Substitutions in an antibody Fv against a DUF5619 protein

Our target is a DUF5619 domain-containing protein from Archaeoglobales: MEVEVKIKDYEIDFEKATSLANSIASNFGEAMLLSWCDYKRGVRNPDVECCGENSWEIYAKNRGGNLKIKINEDYAFMFRIQ

We start from this Fv, its heavy chain (HC) and light chain (LC) each numbered sequentially: VH: QVQLQESGPGLVKPSETLSLTCTVSGGSMSSRRQYWGWIRQPPGKGLEWIGSIYTVGLPFYNPSLKSRVTISVDTSKNQFSLKMNSMTAADTAVYYCARNDYLRIGDDDGDVAYAFLYWGQGTLVTVSS VL: QSALTQPPSVSGAPGQRVAISCTGSSALIGDGNDVHWYQQLPRTAPKLLIYGNKYRPSGVPDRFSGSQSGTSASLVITGLQPEDEADYFCQSEDLSLQVTVFGTGTKVTVL

The structures and binding effects are all predictions, and they may be mistaken.

We begin with HC Arg33Lys and LC Leu95Val. The arginine forms a salt bridge with target Asp47 and touches Glu49, while the leucine rests against target Leu33, Leu34 and Trp36. Predicted affinity is far lower. The lysine stays nearby but makes no salt bridge, and the shorter valine reaches only target Leu33. Either loss could be responsible.

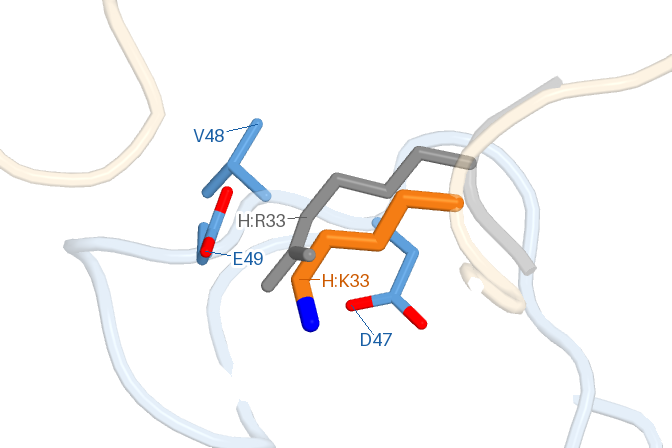
HC Arg33Lys, with the old side chain gray, the new one orange, and target Asp47, Val48 and Glu49 blue. Only one of the repeated predictions is pictured each time, with dashes for its possible hydrogen bonds; the description keeps to bonds found in a majority of the models.

Next, LC Leu95Val is paired with HC Arg32Trp, replacing an arginine that bridges to target Asp47 but sits near the positive Arg44. This is predicted to be deleterious. The tryptophan meets target Glu49 instead, and the valine again loses Leu34 and Trp36. We might suspect the lost hydrophobic contact, though neither mutant isolates it.

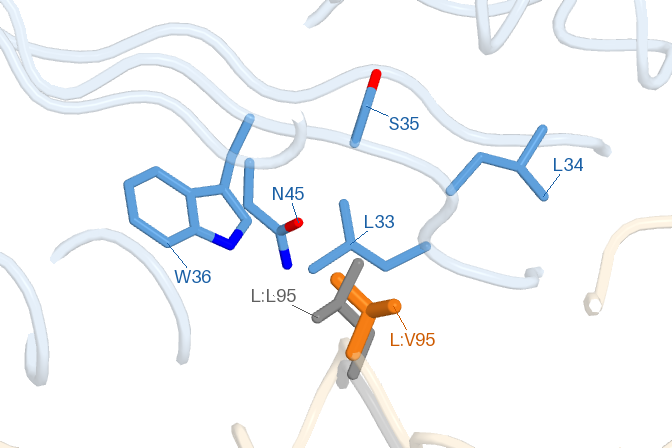
LC Leu95Val beside target Leu33, Leu34 and Trp36.

Now take LC Gln98Phe, where the glutamine touches target Phe14. Predicted affinity is lower. The ring adds contacts with target Thr18, Leu33 and Trp36, but LC Leu95 loses Leu33 and Trp36. The larger side chain seems to displace a useful neighbor.

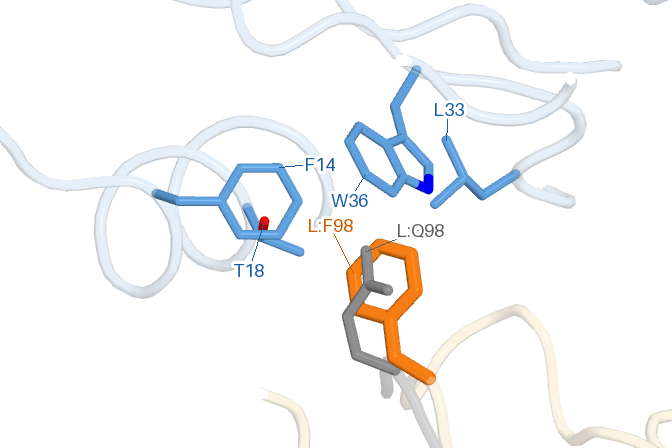
LC Gln98Phe with target Phe14, Thr18, Leu33 and Trp36.

HC Arg32Lys and HC Val56Thr change the arginine paired with target Asp47 and a valine lying against Arg41 and Val43. The mutant is predicted to be deleterious. The salt bridge disappears, and both new residues only graze the target. Similar charge or shape is apparently not enough to preserve these contacts.

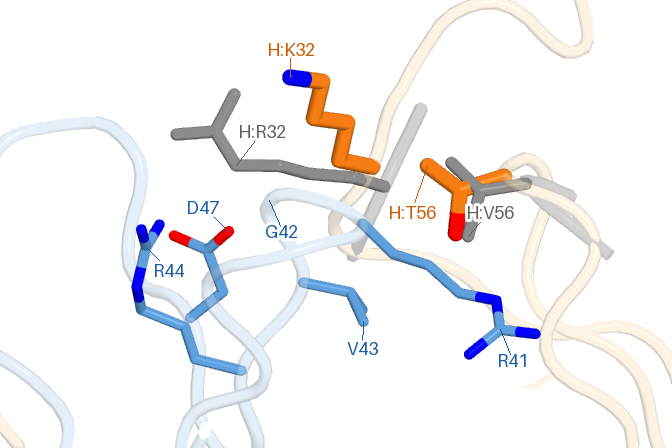
HC Arg32Lys and HC Val56Thr near target Arg41, Gly42, Val43 and Asp47.

In the third heavy-chain loop, we try HC Tyr102Val and HC Tyr114Gln. The first tyrosine hydrogen-bonds to target Glu49; the second touches Pro46 and bonds to the Asp47 backbone. Predicted affinity is much higher, and this becomes the best design so far. The valine hardly contacts the target, while the glutamine keeps Pro46 and bonds to Asn45. HC Val112 gains target Pro46 and Tyr59, and HC Arg32 no longer crowds target Arg44, although HC Asp111 loses its salt bridge to target Arg63. Removing two bulky rings may let the loop settle closer.

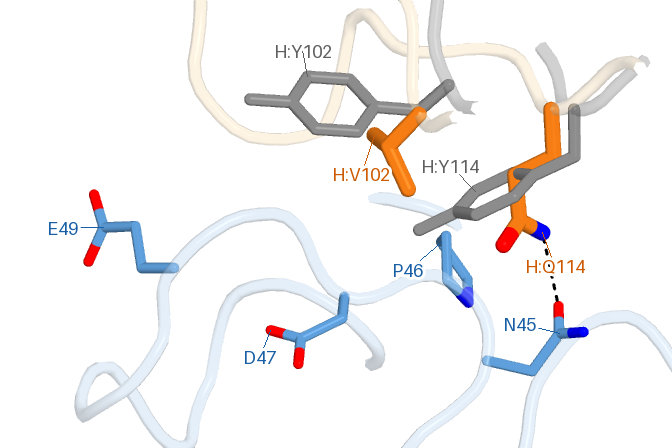
HC Tyr102Val and HC Tyr114Gln with target Asn45, Pro46, Asp47 and Glu49.

Carrying both forward, we add HC Leu58Thr and HC Ile105Pro. The leucine contacts target Phe14, Trp36 and Arg41, whereas the isoleucine just brushes Arg63. The pair is predicted to be strongly deleterious. Threonine loses both aromatic partners, HC Tyr54 loses target Trp36 and Asn45, and proline makes no lasting contact. Uncovering the aromatic patch is a likely cause, though proline could also distort its loop.

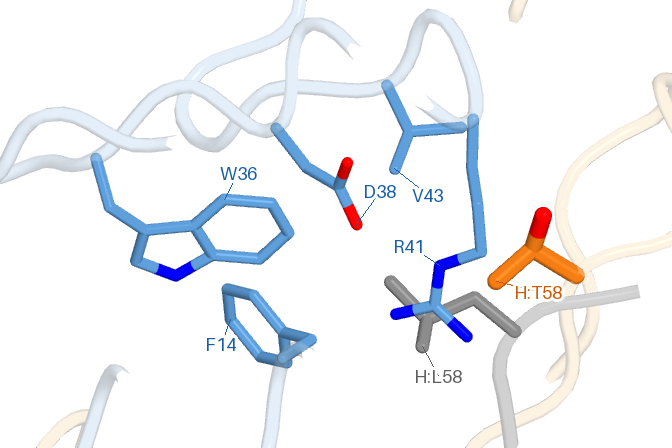
HC Leu58Thr with target Phe14, Trp36, Arg41 and Val43.

What about LC Asn33Asp with LC Glu93Arg? The asparagine lies against target Met32, and the glutamate scarcely reaches Asn45. Predicted affinity is far lower. The new residues hydrogen-bond to target Tyr59 and Asn45 respectively, but LC Leu95 loses target Trp36, and LC Ser96 loses a bond to target Asn22. The new polar contacts apparently fail to repay that disruption.

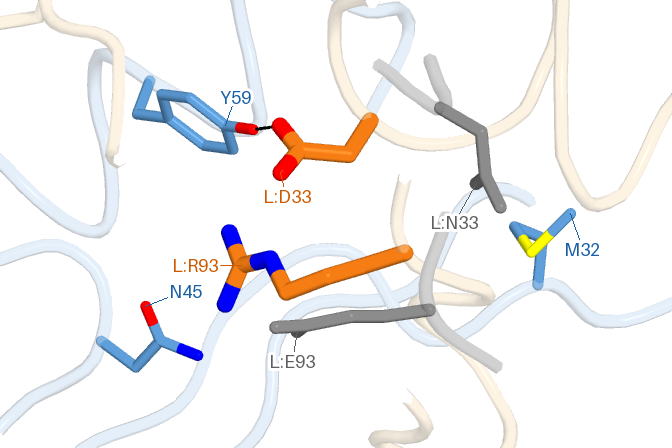
LC Asn33Asp and LC Glu93Arg with target Met32, Asn45 and Tyr59.

HC Tyr54Trp and HC Phe60Trp enlarge two rings. The tyrosine touches target Trp36 and Val43 and bonds to Asn45; the phenylalanine meets Phe14 and Trp36. This is predicted to be deleterious. HC Trp54 stays in contact without the hydrogen bond, HC Trp60 finds no stable partner, and HC Leu58 slips off the aromatic patch. There may be too little room for both tryptophans.

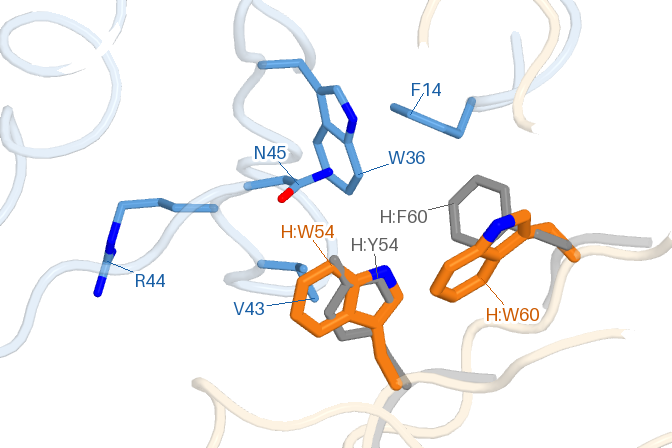
HC Tyr54Trp and HC Phe60Trp with target Phe14, Trp36, Val43 and Asn45.

Next come HC Leu58Gly and LC Asp31Ser. The leucine covers target Phe14, Trp36 and Arg41, and the aspartate's backbone bonds to Arg80. Predicted affinity is much lower. Serine keeps that bond and adds another, but glycine leaves only a glancing contact with target Arg41. Again, the missing leucine is the likelier explanation.

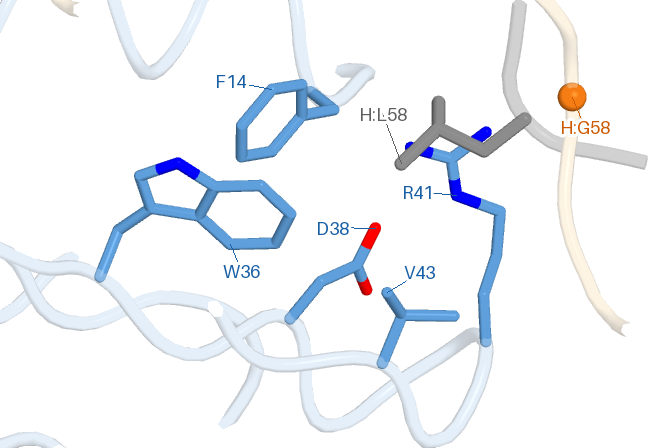
HC Leu58Gly near target Phe14, Trp36 and Arg41.

LC Ser96Asn changes a residue that hydrogen-bonds to target Asn22 through both backbone and side chain. It is predicted to be beneficial, and joins the best design so far. Asparagine retains those bonds, reaches the backbone of target Ala31 and Leu33, and nestles against Met32 and Leu33. This substitution stands alone, so it earns the credit, probably because its longer amide can engage the target strand.

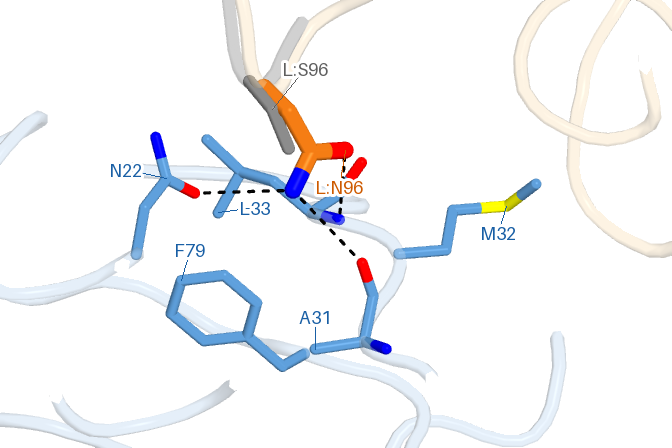
LC Ser96Asn with target Asn22, Ala31, Met32 and Leu33.

On that background we try HC Gly110Glu and HC Val112Ile. Both old residues bond to target Arg63 through their backbones, and the valine also touches Pro46, Val48 and Tyr59. The mutant is predicted to be neutral. Glutamate lies against target Ile58 and Tyr59, and isoleucine keeps Pro46 and Tyr59, but the Arg63 bonds and Val48 contact go. Gains and losses may cancel.

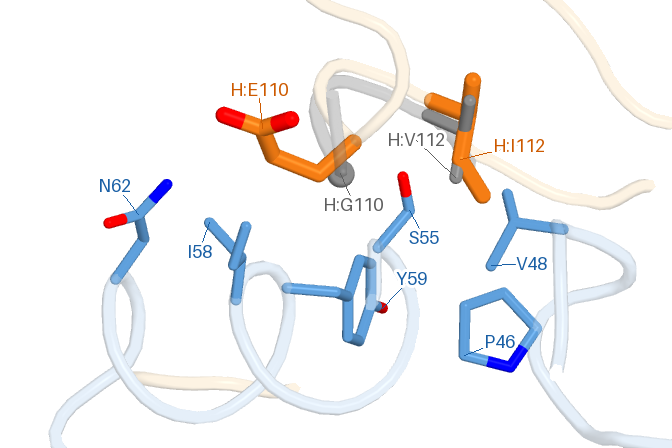
HC Gly110Glu and HC Val112Ile with target Pro46, Val48, Ile58 and Tyr59.

HC Gln114Met replaces the glutamine that bonds to target Asn45 and touches Pro46. Predicted affinity is about the same, so glutamine stays. Methionine keeps target Pro46 and trades the hydrogen bond for contact with Tyr59, suggesting that a flexible nonpolar side chain can serve equally well.

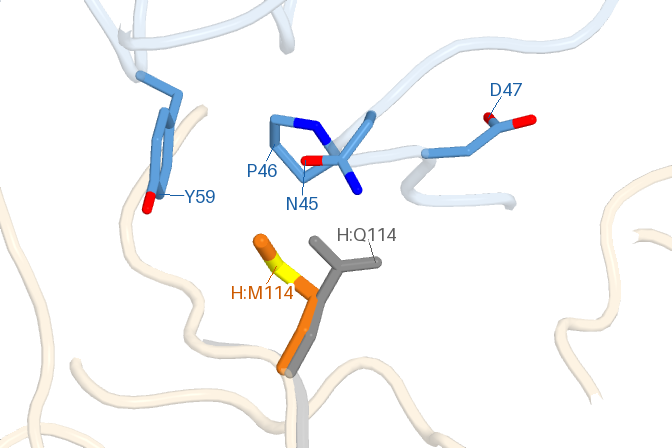
HC Gln114Met with target Asn45, Pro46 and Tyr59.

Consider HC Asp111Trp with LC Leu95Trp. The aspartate now only skims target Asn62, while the leucine contacts Leu33, Leu34 and Trp36. The combination is predicted to be deleterious. HC Trp111 leans on target Asn62 and Arg63, but LC Trp95 retains only target Leu33. Like valine, tryptophan seems a poorer fit than leucine, though we cannot separate the two substitutions.

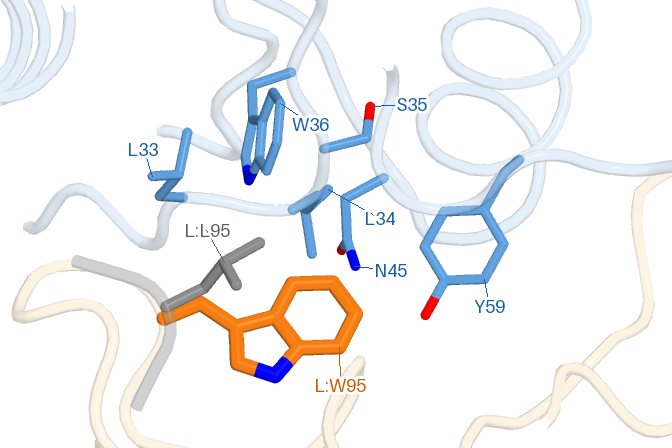
LC Leu95Trp beside target Leu33, Leu34 and Trp36.

HC Gln114Tyr and LC Asn96Ser restore two starting residues, replacing the glutamine at target Asn45 and Pro46 and the asparagine at Asn22 and the nearby strand. Predicted affinity is lower. Tyrosine swaps the bond to target Asn45 for one to the Asp47 backbone, and serine keeps only its backbone bond to Asn22. That fits the asparagine's earlier predicted benefit, although the tyrosine may contribute.

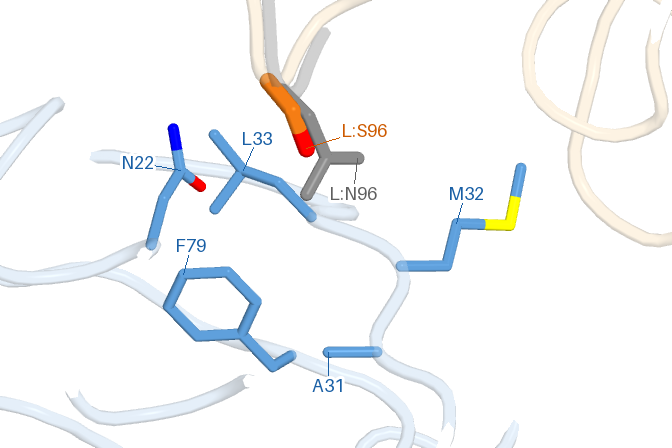
LC Asn96Ser with target Asn22, Ala31, Met32 and Leu33.

Now we combine HC Arg33Leu and HC Tyr54His. The arginine touches target Val43 and Glu49 and bridges to Asp47; the tyrosine engages Trp36, Val43 and Asn45. This is predicted to be strongly deleterious. Leucine retains only target Glu49, while histidine bonds to Asp47 and gives up Trp36 and Asn45. HC Leu58 also leaves the aromatic patch, so the disturbance seems to spread along the loop.

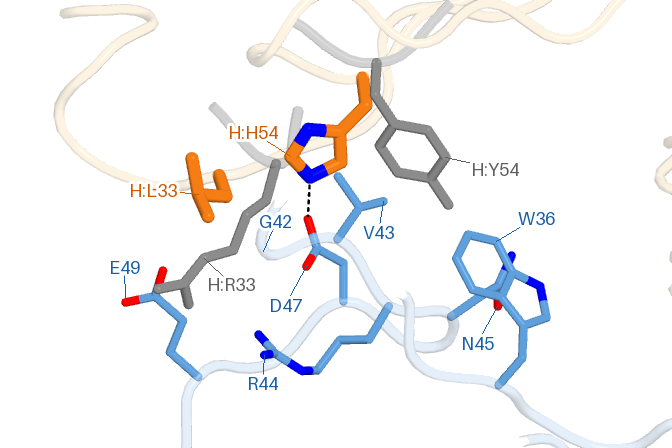
HC Arg33Leu and HC Tyr54His with target Trp36, Val43, Asn45, Asp47 and Glu49.

HC Arg33Tyr and HC Asp109Ile replace that same arginine and an aspartate resting against target Cys51 and Ile58. The pair is predicted to be neutral and is not kept. Tyrosine touches target Asp47 and hydrogen-bonds to Glu49, while isoleucine keeps the aspartate's partners and adds Ser55. So the salt bridge appears replaceable when other contacts compensate.

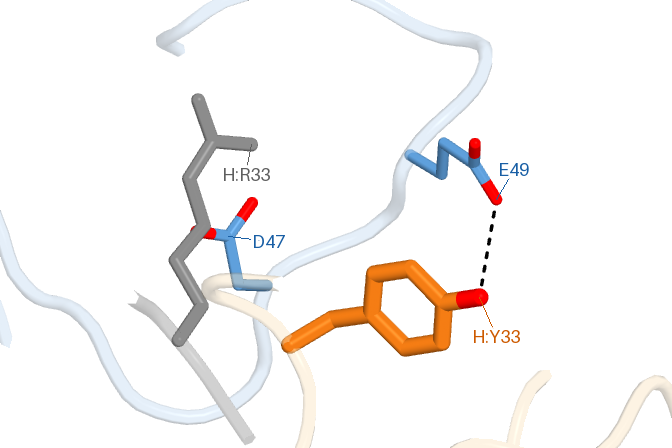
HC Arg33Tyr near target Asp47 and Glu49, with the old binder superimposed on the new pose.

The best design overall carries HC Tyr102Val, HC Tyr114Gln and LC Ser96Asn, with a confidently modelled interface and much higher predicted affinity than the start: VH: QVQLQESGPGLVKPSETLSLTCTVSGGSMSSRRQYWGWIRQPPGKGLEWIGSIYTVGLPFYNPSLKSRVTISVDTSKNQFSLKMNSMTAADTAVYYCARNDVLRIGDDDGDVAQAFLYWGQGTLVTVSS VL: QSALTQPPSVSGAPGQRVAISCTGSSALIGDGNDVHWYQQLPRTAPKLLIYGNKYRPSGVPDRFSGSQSGTSASLVITGLQPEDEADYFCQSEDLNLQVTVFGTGTKVTVL

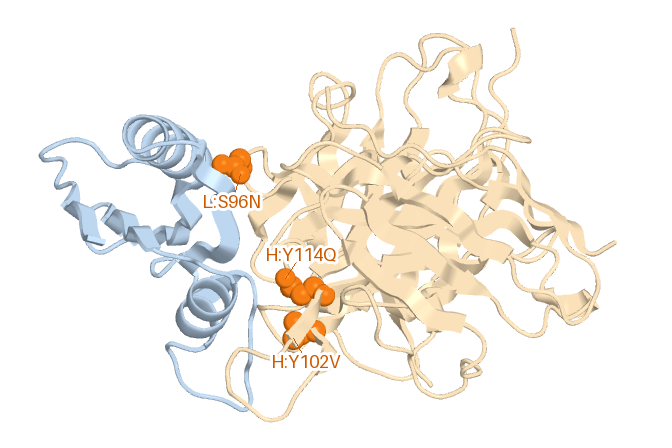
The final complex, with the target pale blue, the binder pale orange and the changed side chains as orange spheres.

So what does this target want? The predictions favor hydrophobic cover over target Phe14, Trp36 and their neighbors, supplied by HC Tyr54, HC Val56, HC Leu58, HC Phe60 and LC Leu95. They favor asparagine at LC 96 to bond with the target backbone, and a residue at HC 33 that can bond to target Asp47 or Glu49. In the third heavy-chain loop, they prefer valine at HC 102 together with a flexible glutamine or methionine at HC 114 over the two tyrosines.

They argue against shrinking the two leucines, crowding the aromatic patch with larger rings, or adding polar contacts that dislodge existing ones. Most of those lessons come from paired substitutions, so they are tentative for any single position. Throughout, the predictions favor new contacts that leave the hydrophobic cover intact.